User: What surface does this 94-residue minibinder cover on its target, a polysaccharide deacetylase from Bacteroidota?

Target sequence, possibly one domain of the protein: MFLHNSPFWLRAFFPGFTWRIKTDEKKLFITFDDGPIPDITEFVLDTLRDFNAKATFFCIGDNVRKHPDIFSKVLAAGHTIGNHTFNHLNGWKTDDQEYLSNIQKCDEQLALSTVLFRPPYGRIRKTQSKVVLQNRKIIMWDVLTADFSQELTPDTVLQKSIQYSRNGSIVLFHDSIKAARNMQFTLPRYLEHYAEKGFTFEALPMKWNGI

Starting binder: HYTEEERRRIRELKREIRRLLREILEKYGPRAVREFLAYLRKELRDYGSTDELEVAEYAVAALKLMLEVFNEWPPDEEDYDNMDRVVREIEAEE

This is the structural model for those sequences.
Amino acid sequence: MFLHNSPFWLRAFFPGFTWRIKTDEKKLFITFDDGPIPDITEFVLDTLRDFNAKATFFCIGDNVRKHPDIFSKVLAAGHTIGNHTFNHLNGWKTDDQEYLSNIQKCDEQLALSTVLFRPPYGRIRKTQSKVVLQNRKIIMWDVLTADFSQELTPDTVLQKSIQYSRNGSIVLFHDSIKAARNMQFTLPRYLEHYAEKGFTFEALPMKWNGI
Amino acid sequence: HYTEEERRRIRELKREIRRLLREILEKYGPRAVREFLAYLRKELRDYGSTDELEVAEYAVAALKLMLEVFNEWPPDEEDYDNMDRVVREIEAEE
């Protein structure tokens, strides 16, 4: 069972993390974890272009190393990049020094400046987060599509993603092999639904509150 | 109406909910339980579901998440005060 929305007590418990961009404007902040992956990430890029949408990609450093040409396409399309560690490490199961080193290794691989970090699995320790927050934003989500699920139908992924989305939602998709079937069904239908309602789709800002 | 298998599943989920709430109470005290119940009440209001099976599955998932988070980040008084503040803000939006 997945919680398709981030419960409000998590946001209260972690007020220094970014869960949603509060706004009355019809804006959605679409994000993708775990890319770049050939074909799958390119499908996302083509789909976003069709809707004049920009998004944020939290890239695994090792995937950027393996697929630098796909990473270049993401950049050339004008999307924003975030850090997702080099090896997709679970912060709850990783020594703090190893975790922080892996984040830095990912930055080196990206070879660009980004303040946006999303912990894989949404799992980071308090001790890790204090260091990360010194010069980065920890980006969580308001809506979890659960597109990686092998048990949910594509229609359920779509319906839940629409049900919980609201103005300023940070929406979590995955441009990964595991998520491809559900994501490829859901993303274009999700974008069409909200475009028809007058929403714009924007990348997360790189600057807010002095960063 | 529910099948016999679904009724058995609901009973299992309700037993699990009680077990998880008891664990939270024993480890983190009544304040943690109160915060969960305020959260669940808000979610049921916004979610609009009265399907007993769906609600029970959601509650189990939410309790397991709270335990995982609290095990890694044991709450202190400031954490609870922040949670209470957010709950009051949400209730005032009604």

Expert: It covers a largely hydrophobic stretch near the target's N-terminus, including helical Phe8, Trp9 and Phe13, and reaches Trp92 and several basic residues. The binder uses helices 2, 3 and 4 and the loop joining the last two. None of these binders has been made or assayed, so structures and outcomes alike are computed. Each candidate is compared with the baseline, the best design up to that point.

User: How does binding shift, if at all, with p.Tyr39Thr?

Expert: It shifts sharply upward in the prediction, and this candidate becomes the baseline. On binder helix 2, threonine lies against the target's Phe8 and Trp9, as tyrosine does, while binder Val87 loses touch with Phe8. A small polar side chain may fit beside these rings more comfortably than a bulky one.

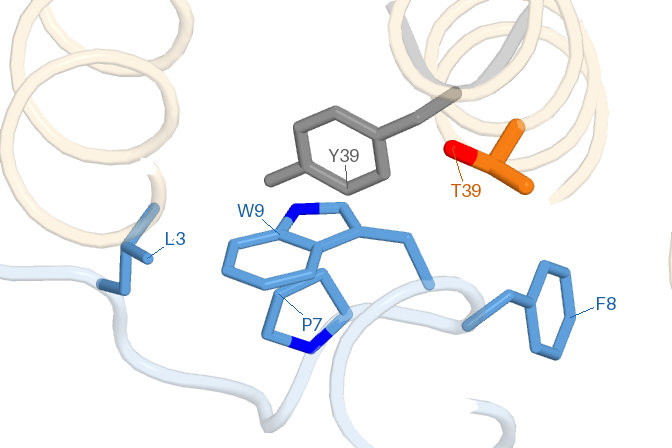
The p.Tyr39Thr site, with the old side chain gray, the new one orange, and target residues including Phe8 and Trp9 blue. In every panel, a dashed line is a polar contact in that particular model; the discussion ignores those that don't recur across predictions.

User: Is p.Glu43Met an improvement or a regression?

Expert: A large predicted regression, so the baseline stands. Glu43, on binder helix 2, rests against target Pro7 and Phe8 and hydrogen-bonds to the Phe8 backbone. Methionine keeps the packing but loses that bond, which probably helps position the helix. Binder Tyr47 also parts from target Tyr164.

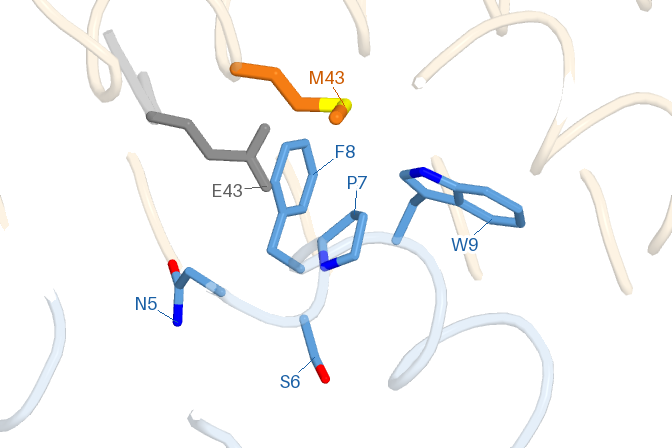
The p.Glu43Met site with target Pro7 and Phe8.

User: Should I expect p.Pro75Tyr to leave binding intact, or change it?

Expert: Expect a change, much for the worse, so proline stays. In the binder's loop, Pro75 touches target Phe13. Tyrosine does too, adding a hydrogen bond to its backbone, but binder helix 3 loses contacts with target Met1, Leu3 and Trp9 as helix 2 gains others. Proline's rigidity may help seat the binder.

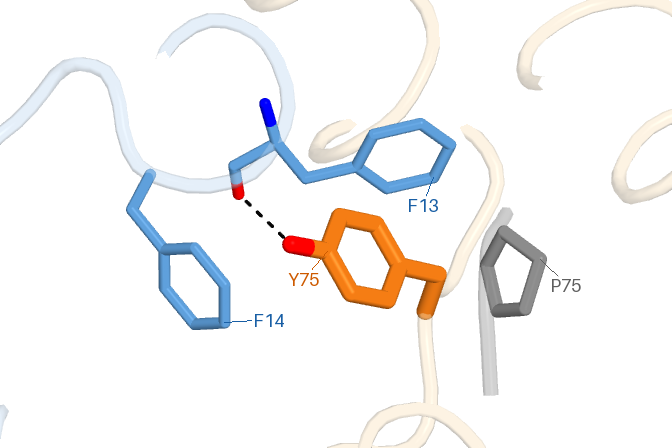
The p.Pro75Tyr site with target Phe13 and Phe14.

User: Quick question: does p.Phe70Asp make it bind better?

Expert: No, predicted binding is far worse, and the mutation is dropped. Phe70, on binder helix 3, meets target Phe13. With aspartate, the binder cannot be placed reliably, so its new contacts are unknown. Putting a charge in place of a ring against this hydrophobic surface is a likely cause.

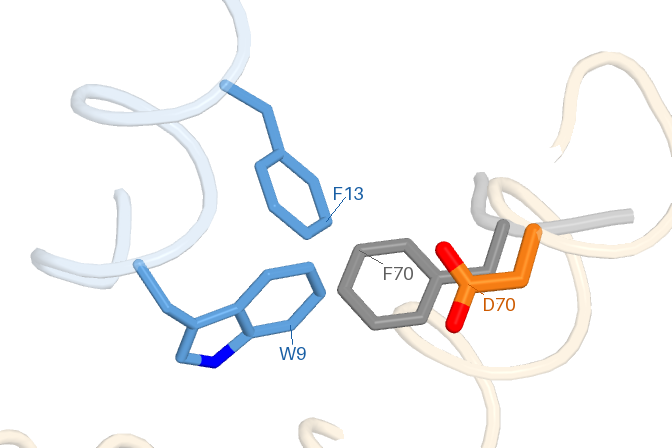
The p.Phe70Asp site with target Trp9 and Phe13.

User: Can you tell me whether binding shifts with p.Val86Ala?

Expert: It hardly shifts in the prediction, and the baseline keeps valine. On binder helix 4, Val86 touches target Phe8 and Ala12, whereas the shorter alanine reaches only Phe8. The Ala12 contact appears to contribute little.

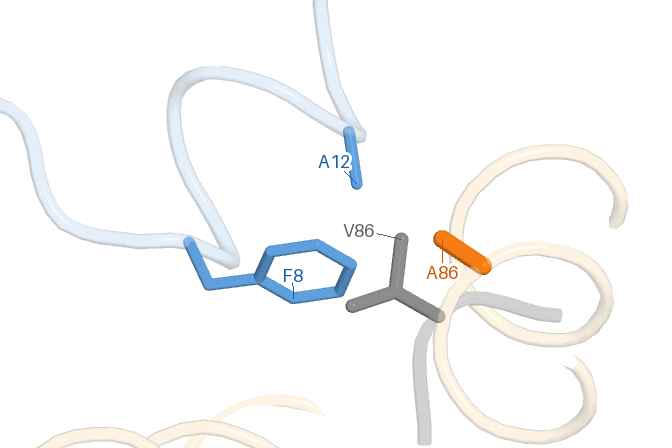
The p.Val86Ala site with target Phe8 and Ala12.

User: Against the baseline, is p.Ala62Ser an improvement or a regression?

Expert: A large predicted improvement, and it is carried forward. On binder helix 3, serine keeps alanine's contact with target Leu3 and adds a hydrogen bond to Trp9. Its hydroxyl plausibly gives the indole NH a partner with little added bulk. Binder Glu54, Val69 and Phe70 also gain contacts with target Gln163, Leu10 and Trp9 respectively, although helix 4 loses some packing.

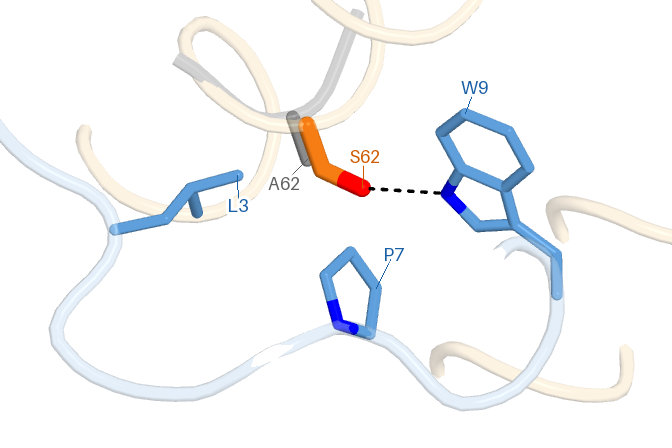
The p.Ala62Ser site with target Leu3 and Trp9.

User: Would p.Leu65Phe change binding or leave it intact?

Expert: It is predicted to change it for the worse, so leucine remains. Leu65, on binder helix 3, nestles among target Leu3, Pro7 and Trp9. Phenylalanine trades Pro7 for Leu10, and contacts gained elsewhere, including a salt bridge from binder Glu93 to target Lys22, do not compensate. A flat ring may fit here less well than a branched chain.

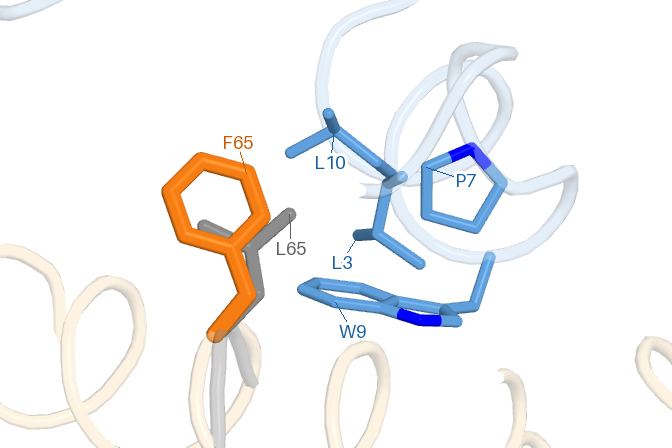
The p.Leu65Phe site with target Leu3, Pro7, Trp9 and Leu10.

User: Does p.Asp46Glu give better binding?

Expert: No, computed binding stays about the same, and it is not adopted. On binder helix 2, both residues make a backbone hydrogen bond with target Arg166. The longer glutamate adds a salt bridge to that arginine and touches target Phe8, yet these additions bring no clear benefit.

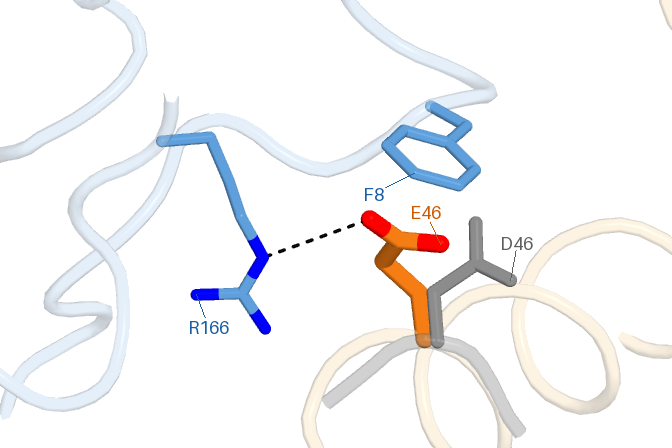
The p.Asp46Glu site with target Phe8 and Arg166.

User: Which way, if either, does binding shift with p.Thr39Ile?

Expert: Steeply downward in the prediction, so threonine stays. Isoleucine still meets target Phe8 and Trp9 from helix 2, but binder Glu54 loses its links to target Lys160 and Gln163, and binder Tyr58 its hydrogen bond to target Asn5. Since tyrosine also fares poorly here, threonine's small size, perhaps together with its hydroxyl, seems to matter.

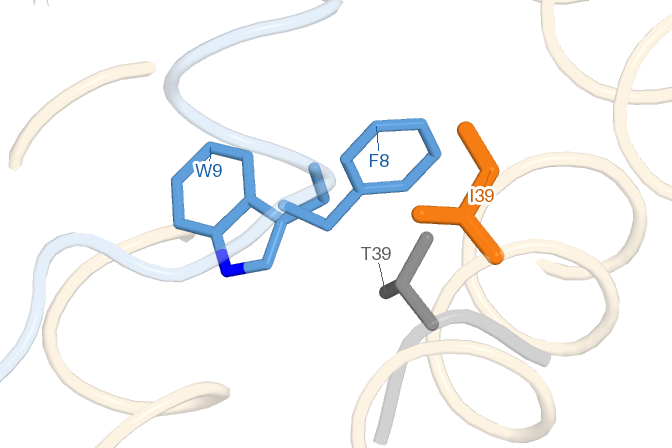
The p.Thr39Ile site with target Phe8 and Trp9.

User: With Ser62 now in the binder, is p.Pro75Tyr an improvement or a regression?

Expert: Again a large predicted regression, and it is set aside. Tyrosine keeps the loop's contact with target Phe13, this time without the hydrogen bond. Despite gains elsewhere, binder helix 3 loses contacts with target Pro7, Leu10 and Gln163. The repeated result supports a role for proline in shaping the loop.

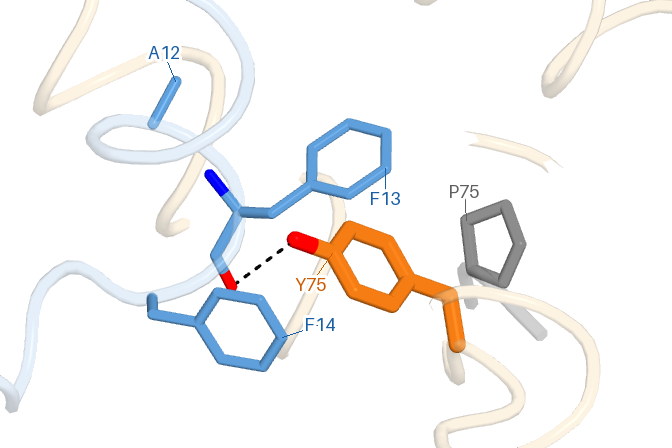
The p.Pro75Tyr site with target Ala12, Phe13 and Phe14.

User: Should I expect p.Arg9Leu to alter binding?

Expert: Expect it to leave binding intact, and the baseline is unchanged. Arg9, on binder helix 1, only grazes target Met1, and leucine makes no lasting contact. The position is probably too peripheral to matter much.

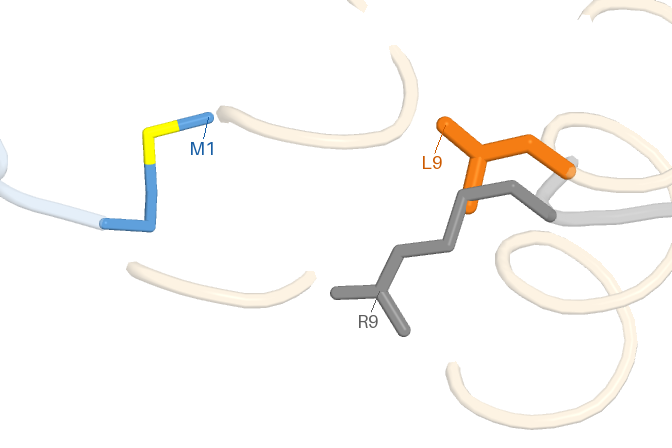
The p.Arg9Leu site with target Met1.

User: Does p.Glu43Val make the binder hold on better?

Expert: No, it is predicted to bind worse, so glutamate is retained. From helix 2, valine still touches target Phe8 but loses Pro7 and the hydrogen bond to the Phe8 backbone. Methionine lacks that bond too, suggesting that hydrophobic contact alone cannot replace it.

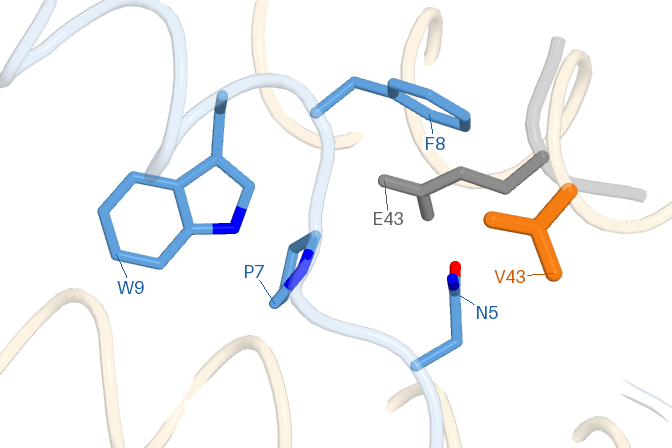
The p.Glu43Val site with target Pro7 and Phe8.

User: How does binding move, if at all, with p.Phe70Gln?

Expert: Far downward in the prediction, so phenylalanine stays. In this baseline, the ring on binder helix 3 lies against target Trp9 and Phe13, while glutamine finds no stable partner. Together with the aspartate result, this suggests a need for hydrophobic packing that even an uncharged polar residue cannot meet.

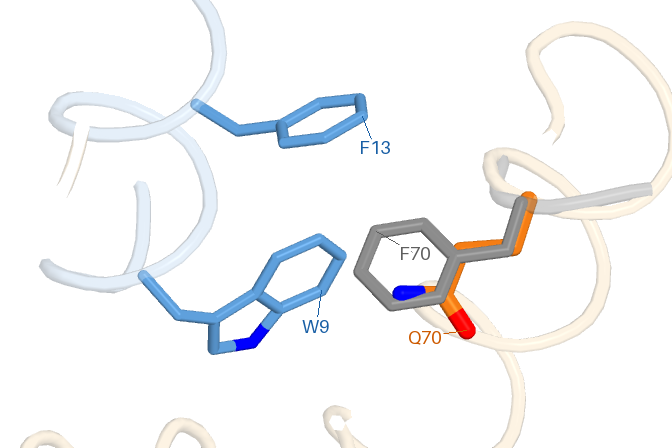
The p.Phe70Gln site with target Trp9 and Phe13.

User: Is p.Glu54Leu a step up or down from the baseline?

Expert: Neither; it is predicted to perform on par and is not kept. Glu54, on binder helix 3, forms a salt bridge with target Lys160 and a hydrogen bond with Gln163. Leucine gives up both and makes no persistent contact. Such polar links may be worth little because water competes for them.

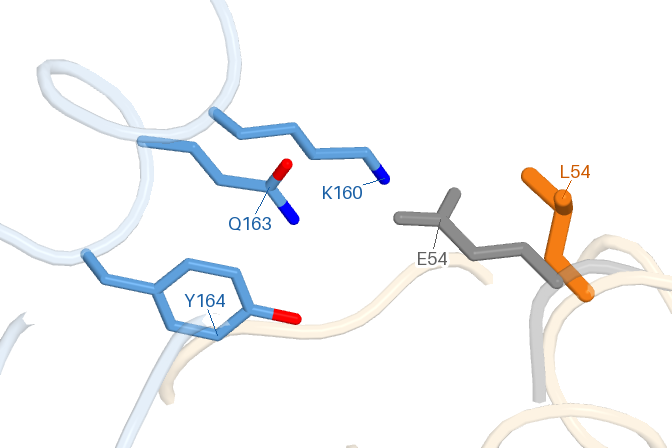
The p.Glu54Leu site with target Lys160 and Gln163.

User: Will p.Glu35Tyr leave binding as it is, or change it?

Expert: It changes predicted binding for the better and joins the baseline. Glu35, on binder helix 2, has no consistent contact with the target. Tyrosine leans on target Trp9 and hydrogen-bonds to the backbone of Trp9 and Phe13. A ring tipped with a hydroxyl seems to suit both the aromatic surface and its polar backbone, outweighing some packing lost from binder helix 3.

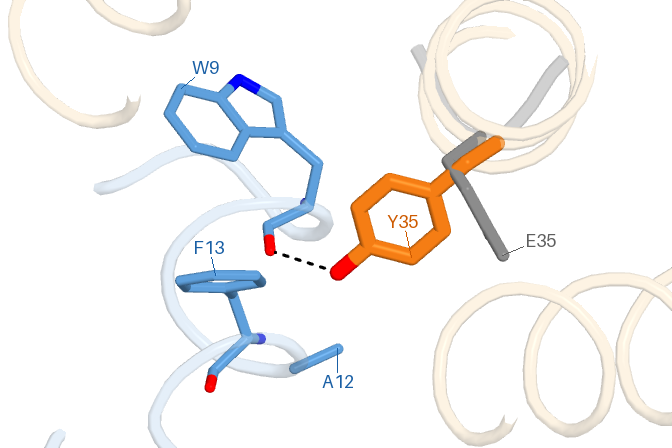
The p.Glu35Tyr site with target Trp9, Ala12 and Phe13.

User: Quick question: does p.Glu72Gln improve binding?

Expert: No, modelled binding is about level, so glutamate remains. At the end of binder helix 3, glutamine preserves the contact with target Trp92 but loses the salt bridge to Arg125. The charge appears dispensable.

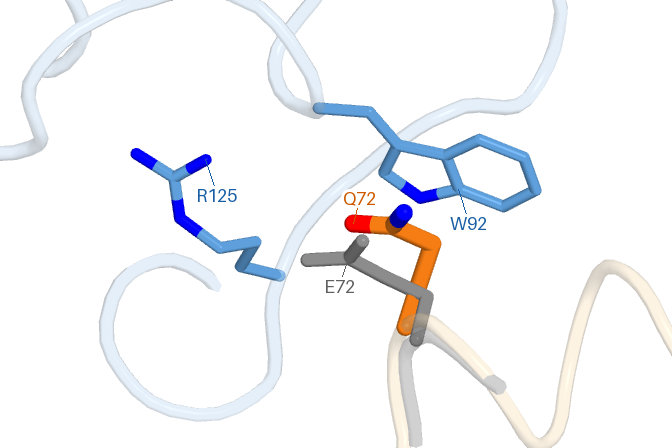
The p.Glu72Gln site with target Trp92 and Arg125.

User: What shift, if any, comes with p.Met66Phe?

Expert: Essentially none is predicted, and the baseline keeps methionine. Either side chain reaches target Trp9 from binder helix 3, though with phenylalanine binder Pro75 slips away from target Phe13. This position seems to accept a flexible hydrophobic chain or a ring.

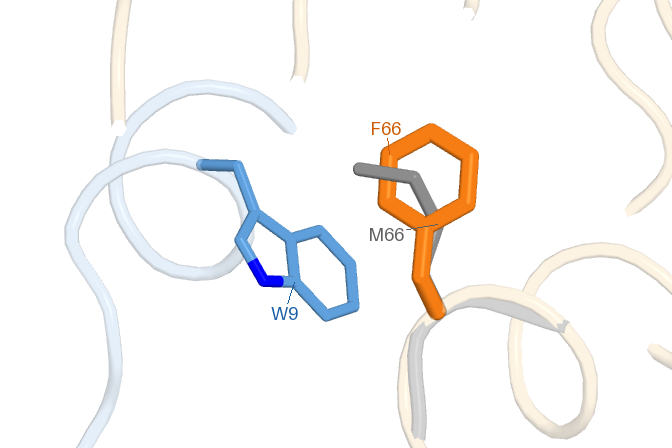
The p.Met66Phe site with target Trp9.

User: Which design comes out best overall?

Expert: The candidate carrying p.Glu35Tyr/p.Tyr39Thr/p.Ala62Ser. It is predicted to bind far better than the start, and its interface is modelled with confidence.

Its sequence: HYTEEERRRIRELKREIRRLLREILEKYGPRAVRYFLATLRKELRDYGSTDELEVAEYAVASLKLMLEVFNEWPPDEEDYDNMDRVVREIEAEE

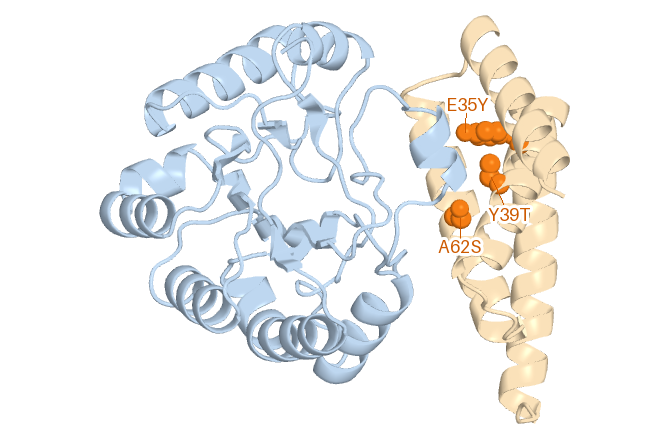
The whole final complex, with the target pale blue, the binder pale orange, and the side chains of p.Glu35Tyr/p.Tyr39Thr/p.Ala62Ser as orange spheres.

User: What does this target want from a binder?

Expert: The predictions favor close hydrophobic packing around the target's Phe8, Trp9 and Phe13, supported by well-placed hydrogen bonds. On binder helix 2, that means tyrosine at 35 and glutamate at 43 to reach the target's backbone, with a compact threonine at 39. On helix 3, it means a small hydroxyl at 62 for target Trp9, leucine at 65, a hydrophobic residue at 66 and phenylalanine at 70, followed by proline at 75 in the loop.

They disfavor bulkier residues at binder positions 39 and 65, hydrophobic replacements at 43, polar or charged ones at 70, and tyrosine at 75. Adding or removing an outlying salt bridge at 46, 54 or 72 makes little predicted difference, so the fit around the target's aromatic helix comes first.